A methionine at the end of a strand, just ahead of a proline-containing loop, marks this site on a Comamonadaceae mannose-6-phosphate isomerase type II C-terminal domain-containing protein.

Target sequence: MRPTSIGLNPTHHAEVLVFSRHFYRIQHSSSKMTPQSTTQQRTETVERIMRPWGWYETVSEVTGNKIKRIQVAPGQQLSLQKHSQRAEHWIVTKGTARITLGDKEFDLTPGQHCDIAMGQVHRLANQSDETVEIVEVQFGSYLGEDDIVRLEDNYGRV

Starting 70-residue minibinder: QYYLTEEQLDKLEEAIIKYIRARPSDYDSFSATVREYELGEGEYESYYKFRIKNKEDLKWFLKEIKKIKQ

Computed backbone of the complex, before any changes:
């Protein structure tokens, strides 16, 4: 019996806080006072789920659609899978993604995209030495994580 | 509580993924709540609250952070 399901109690988990500050461009006049608008930017949280192939985040979920970011580590891949109650659209945002879609395989680069029909077999893979990232949009009447049939999996989840 | 550079955080995430890969029957042990907010002028801060379900994984995690920071 899993203790977390009995207690519904998060004290069975250890929590570790990690902070990081990031820069991508510094203005010459940045010595001025911080603008007021910066205090309004901490309103969103996401849950990042770590997997043996990388991670995913659910960015938004409302009735009828769910949006995820999915990152795949070099040489890794998701399971070959299908869904019975949803369709998906994948947009590549980083790296070169190897797509399996039905009986076809092809690569997509940033800005390129594909549609995955309900029931269609698909897989996202990274055969490169760099990170791959996509944005996935799910559409359907049921978007639960249990709507999945895994056909092949490198990590023992079949 | 830890402060990591961007490079150190990337290394930590890579390490977690590799660690989970070596133990596929137990890969639901790690998750994180991630929050980012902009500080303006091309600067932002990220906040990760890692949740770790068992003591062995926690011991490994804390050791890995110390190693990355050195």
């Amino acid at each position: 019996m899993r203790p977390t399901s009995i207690g519904l109690n998060p004290t069975h988990h250890a929590e570790v806080l990690v902070f990081s500050r990031h820069f991508y461009r510094i203005q010459h006049s940045s010595s001025k006072m911080t603008p007021q608008s910066t205090t309004q930017q901490r309103t969103e949280t996401v849950e990042r789920i770590m997997r043996p192939w990388g991670w995913y985040e659910t960015v938004s979920e409302v009735t009828g659609n769910k949006i995820k970011r999915i990152q795949v580590a070099p040489g890794q891949q998701l399971s070959l899978q299908k869904h019975s109650q949803r369709a998906e659209h994948w947009i590549v945002t980083k790296g070169t993604a190897r797509i399996t879609l039905g009986d076809k395989e092809f690569d997509l680069t940033p800005g390129q995209h594909c549609d995955i029909a309900m029931g269609q077999v698909h897989r996202l893979a990274n055969q490169s030495d760099e990170t791959v990232e996509i944005v996935e949009v799910q559409f359907g009447s049921y978007l639960g994580e249990d709507d999945i049939v895994r056909l092949e999996d490198n990590y023992g989840r079949v | 509580q830890y402060y990591l550079t961007e490079e150190q955080l990337d290394k930590l995430e890579e390490a977690i993924i590799k660690y989970i890969r070596a133990r596929p029957s137990d890969y639901d042990s790690f998750s994180a709540t991630v929050r980012e907010y902009e500080l303006g002028e091309g600067e932002y801060e990220s906040y990760y609250k890692f949740r770790i379900k068992n003591k062995e994984d926690l011991k490994w995690f804390l050791k890995e952070i110390k190693k990355i920071k050195q």

The binder's first helix covers that patch, target Met50 and Pro52. Its second strand pairs with target Val46 and Arg48, while its first and third strands flank the target stretch from Ala14 to Tyr24. All structures and binding outcomes here are computed predictions, not measurements.

## Variant 1

According to the prediction, the E13Q, I20L, S46A variant binds better than the start. In the binder's first helix, Gln13 trades a salt bridge to target Arg48 for a hydrogen bond and reaches target Met50, while Leu20 adds contact with target Arg51. On the third strand, Ala46 gives up side-chain hydrogen bonds but stays paired with target Ser20. Closer coverage of the methionine patch may explain the gain. This becomes the working design.

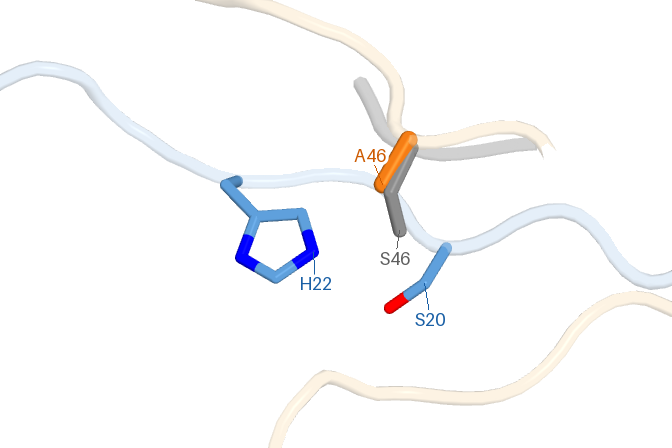
S46A beside target Ser20 and His22, with the old side chain gray, the new one orange and target residues blue. Each close-up shows one of several predicted models, with close polar atoms joined by dashes; a bond that most other predictions lack is treated as absent in the text.

## Variant 2

What E6Y, E41Q and A46F do to predicted binding is reduce it. Target His22 gains binder Phe46 as a neighbor but loses side-chain contact with binder positions 6 and 44, suggesting that the new ring displaces better partners. Gln41, in a binder loop, only grazes the target.

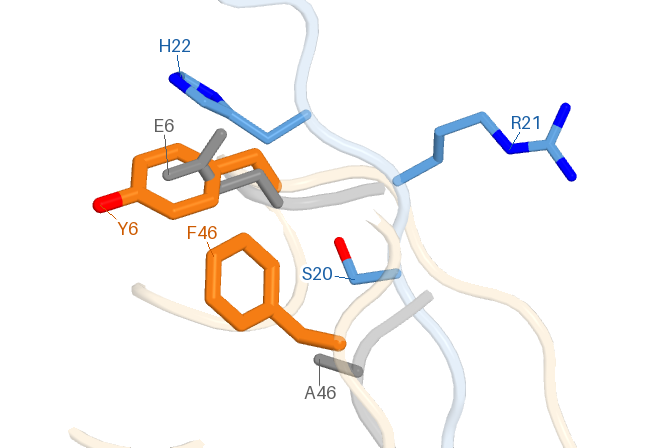
A46F and E6Y near target Ser20, Arg21 and His22.

## Variant 3

If the binder takes on Y3I, L9M and D28E, its engagement is expected to be impaired. Binder Ile3 still meets target Phe19, and Glu28 gains a salt bridge to target Arg51. However, helix position 9 shifts from target Ser20 to Val18, and binder Glu6 loses its backbone hydrogen bond to that serine. Methionine may unsettle the start of the helix.

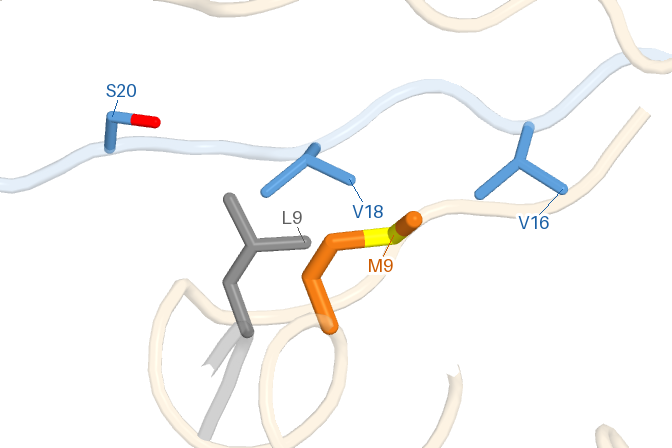
L9M with target Val16, Val18 and Ser20.

## Variant 4

For modelled binding, Y3E, R35T and Y47L together are inconsequential, so the working design stands. Binder Glu3 nearly lets go of target Phe19, while Leu47 keeps the old tyrosine's partners. Thr35 hydrogen-bonds to target Thr45 and removes a positive charge near target Arg42. Gains and losses may cancel.

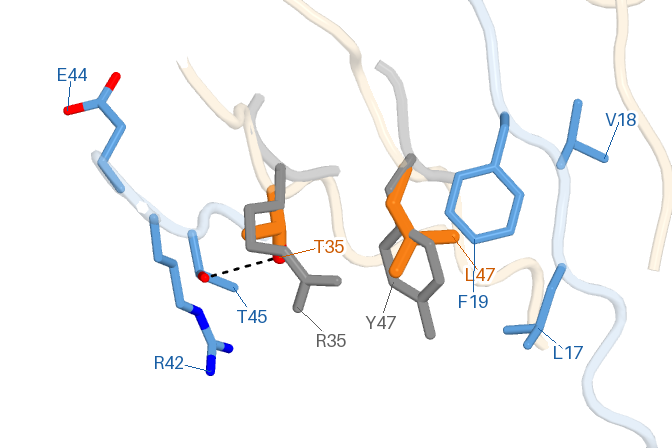
Y47L and R35T with target Leu17, Phe19, Arg42 and Thr45.

## Variant 5

The Q1L, E43V, A46Q variant is predicted to bind worse than the working design. Binder Leu1 pairs with target Leu17. Val43 loses the salt bridge to target Arg21, though binder Glu45 forms one. Gln46 hydrogen-bonds to target His22, yet a larger residue here again accompanies a decline. The contacts offer no clear cause.

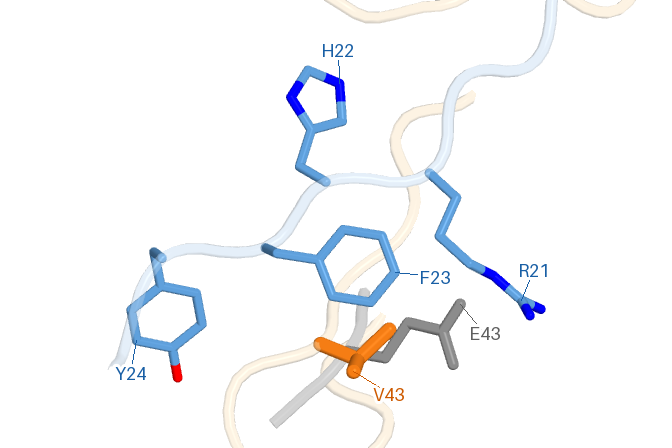
E43V beside target Arg21 and Phe23.

## Variant 6

The computed effect of R35T, Y44E and E45D is to reduce binding. On the binder's third strand, Glu44 still lies against target His22 and Tyr24, and Asp45 forms a salt bridge with target Arg21. Glutamate is plausibly a poorer partner than tyrosine for those two rings. Binder Thr5 and Leu9 also lose hold of target Ser20.

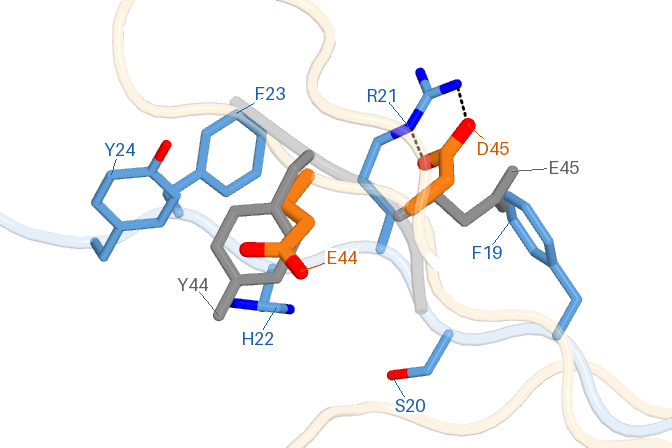
Y44E and E45D along target Arg21, His22 and Tyr24.

## Variant 7

With Y27D, L39I and I52T, engagement is expected to be preserved. The binder's loop residue Tyr27 has little contact to lose, and Ile39 stays against target Arg21. Thr52 gives up contact with target Val16 but keeps its backbone pairing with target Ala14, which may suffice. None is carried forward.

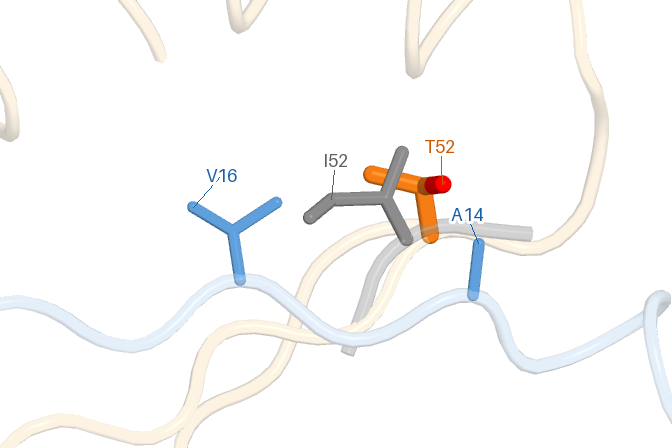
I52T near target Ala14 and Val16.

## Variant 8

L20F, A32S and K49V together are very harmful to predicted binding. The binder can no longer be placed reliably, so its new contacts are unknown. In the working design, Leu20 covers target Met50 and Pro52, Ala32 pairs with target Arg48, and Lys49 lies across target Glu15 and Leu17. Any of the three replacements could be responsible.

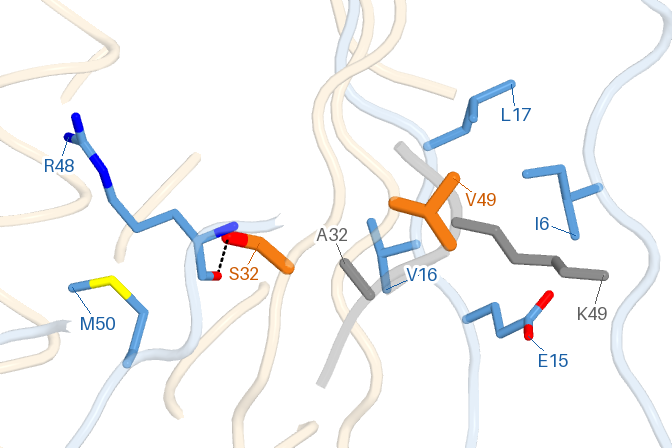
K49V and A32S with target Glu15, Leu17, Arg48 and Met50.

## Variant 9

According to the prediction, the R21L, S31T, K49R variant binds far worse, and no dependable complex emerges. In the working design, binder Arg21 hydrogen-bonds to target Gln76 and the backbone of target Pro52, which a leucine side chain cannot do. That is a plausible cause, though the two strand replacements may contribute.

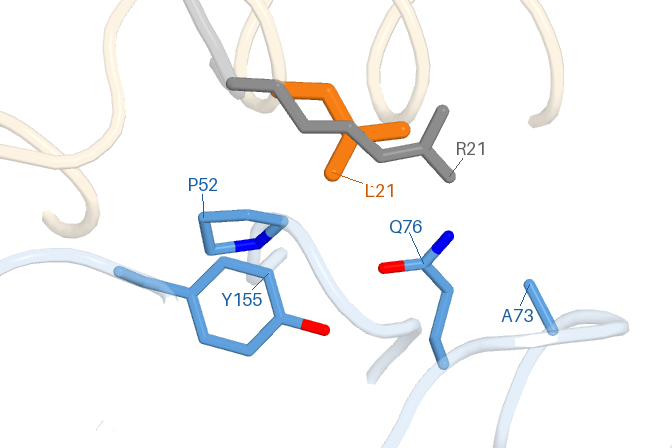
R21L with target Pro52, Gln76 and Tyr155.

## Variant 10

What Q1F, R21M and E36D do to modelled binding is reduce it sharply, again leaving the binder's placement uncertain. The original Gln1 and Glu36 touch target Phe19 and Thr43, respectively. Suspicion falls more on binder position 21, since methionine approaches arginine's length but lacks its hydrogen-bond donors.

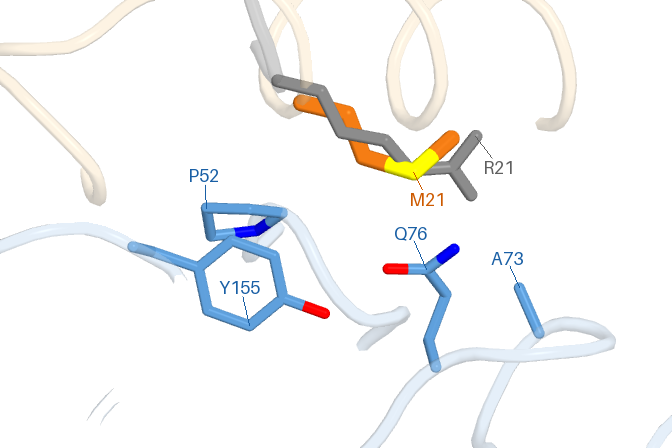
R21M with target Pro52, Gln76 and Tyr155.

## Variant 11

If the binder takes on L4H, Y27W and N54Q, predicted engagement is impaired. Its loop residue Trp27 spreads over target Arg51, Pro52, Tyr155 and Arg157, while Gln54 makes no lasting contact. Binder positions 4, 5 and 6 all lose backbone hydrogen bonds to target Ser20. Polar histidine against target Val18 may disturb this region, outweighing the tryptophan's added surface.

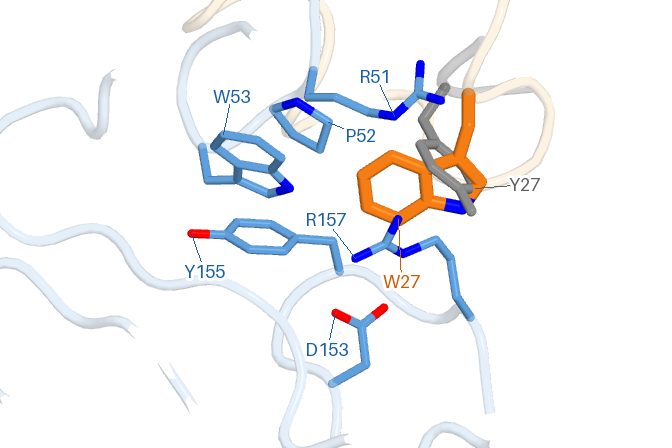
Y27W among target Arg51, Pro52, Tyr155 and Arg157.

## Variant 12

For computed binding, V34I, E36R and E38P are beneficial. All lie on the binder's second strand. Ile34 adds side-chain contact with target Val46 and Arg48, and Pro38 settles against target Gln41. Arg36 gains backbone pairing and a salt bridge with target Glu44, apparently offsetting its closeness to target Arg48 and Arg69. This becomes the working design.

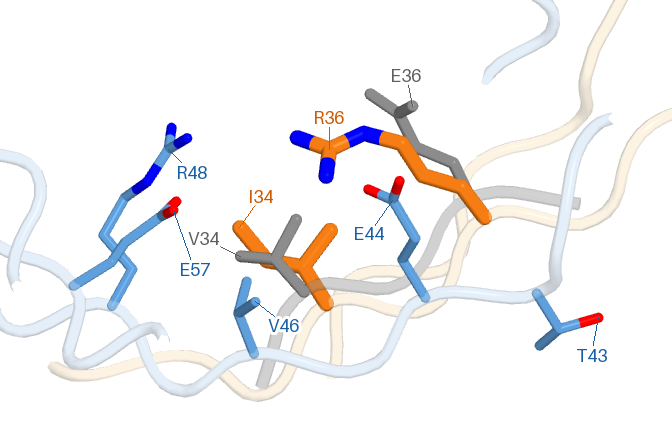
V34I and E36R opposite target Glu44, Val46 and Arg48.

## Variant 13

The S31T, R35T, P38Y variant is predicted to bind better than the working design, and replaces it. Binder Thr31 stays on target Ile49, and Thr35 hydrogen-bonds to target Thr45. Unlike proline, Tyr38 has a backbone NH, and it extends the strand pairing to target Arg42. Its side chain meets target Tyr24 and hydrogen-bonds to target Glu44. It is the likeliest contributor, though not tested alone.

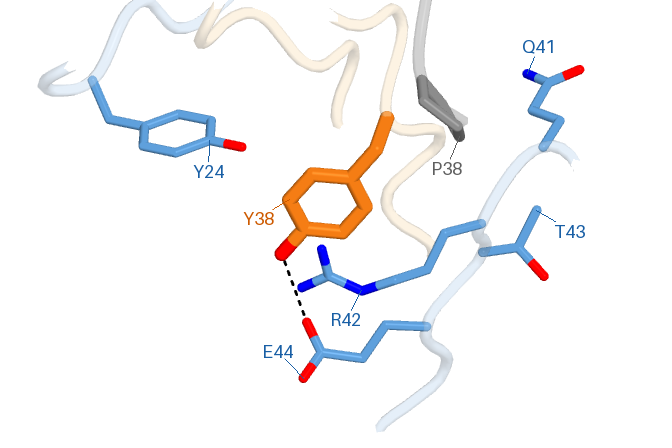
P38Y with target Tyr24, Arg42 and Glu44.

## Variant 14

The modelled effect of Q1Y, I34W and E43N is a large drop in binding. Binder Tyr1 touches target Leu17, and Asn43 loses the salt bridge to target Arg21. Trp34 reaches target Glu57, while binder Phe30, Thr31 and Thr33 lose interactions along the target strand. The bulky indole may be prying the strands apart.

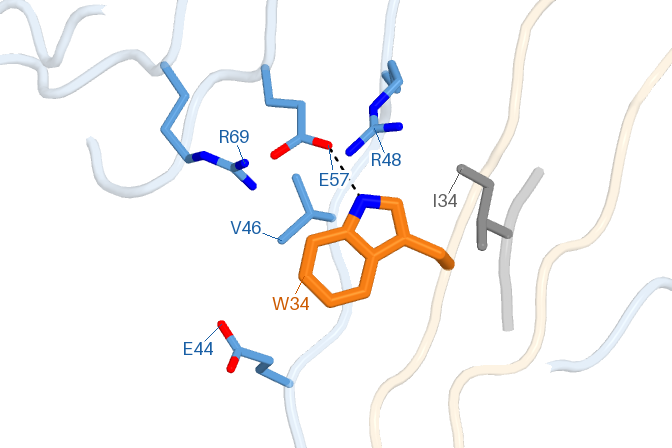
I34W among target Glu44, Val46, Arg48 and Glu57.

## Variant 15

With L39R, E43F and Y47W, engagement is expected to stay about the same, and the working design is unchanged. Binder Arg39 remains peripheral, and Trp47 spans target Leu17 and Phe19. Phe43 rests against target Arg21 and Phe23 without a salt bridge, suggesting that this charge pair is dispensable or can be compensated.

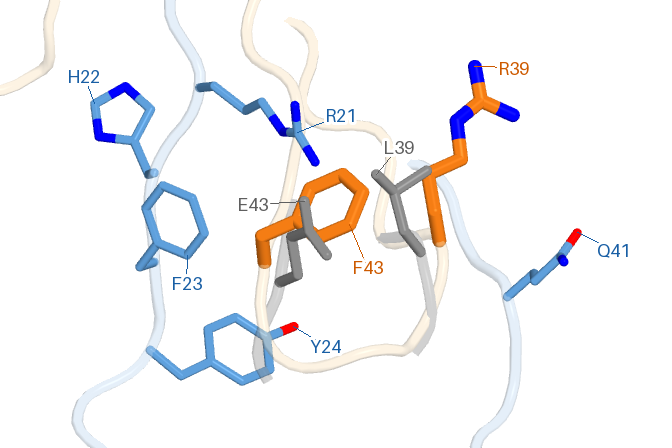
E43F and L39R near target Arg21, Phe23 and Gln41.

## Variant 16

L9F, R21K and G42E are harmful to predicted binding. Binder Lys21 keeps the charge but leaves target Pro52 and Gln76 for Tyr155, suggesting that arginine's hydrogen-bonding geometry matters. Phe9 leans on target Val18, and binder Glu6 again loses its bond to target Ser20. Glu42 retains the loop's backbone pairing with target Tyr24.

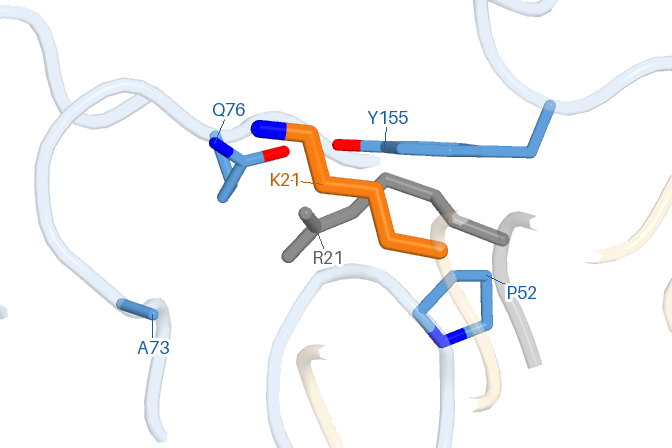
R21K with target Pro52, Gln76 and Tyr155.

## Final design

Variant 13 is the best overall and is predicted to bind far better than the start, with a confidently modelled interface. It carries E13Q, I20L, S31T, V34I, R35T, E36R, E38Y and S46A.

Final sequence: QYYLTEEQLDKLQEAIIKYLRARPSDYDSFTATITRYYLGEGEYEAYYKFRIKNKEDLKWFLKEIKKIKQ

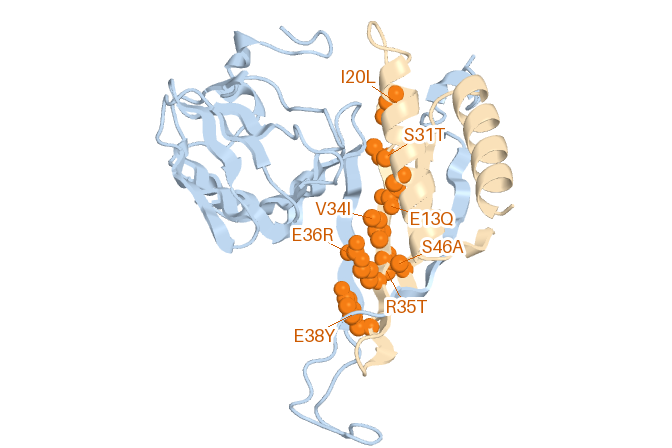
The final complex, with the target pale blue, the binder pale orange and side chains that differ from the start as orange spheres.

## What the target wants

The predictions favor extensive backbone pairing with both target strands, plus a helix over target Met50 and Pro52. Because replacements come in groups, preferences at single positions are inferences.

On the binder's helix, they favor aliphatic residues at 16, 17 and 20, glutamine at 13 and arginine at 21. The second strand does best with isoleucine at 34, arginine at 36 facing target Glu44, and tyrosine at 38. The third favors an aromatic at 44 and a small residue at 46, while 47 accepts varied hydrophobic side chains.

They disfavor replacing binder Arg21, placing tryptophan at 34, and changes at binder Leu4 or Leu9 that loosen the backbone's hold on target Ser20. New side-chain contacts seem a poor trade when existing backbone hydrogen bonds are lost.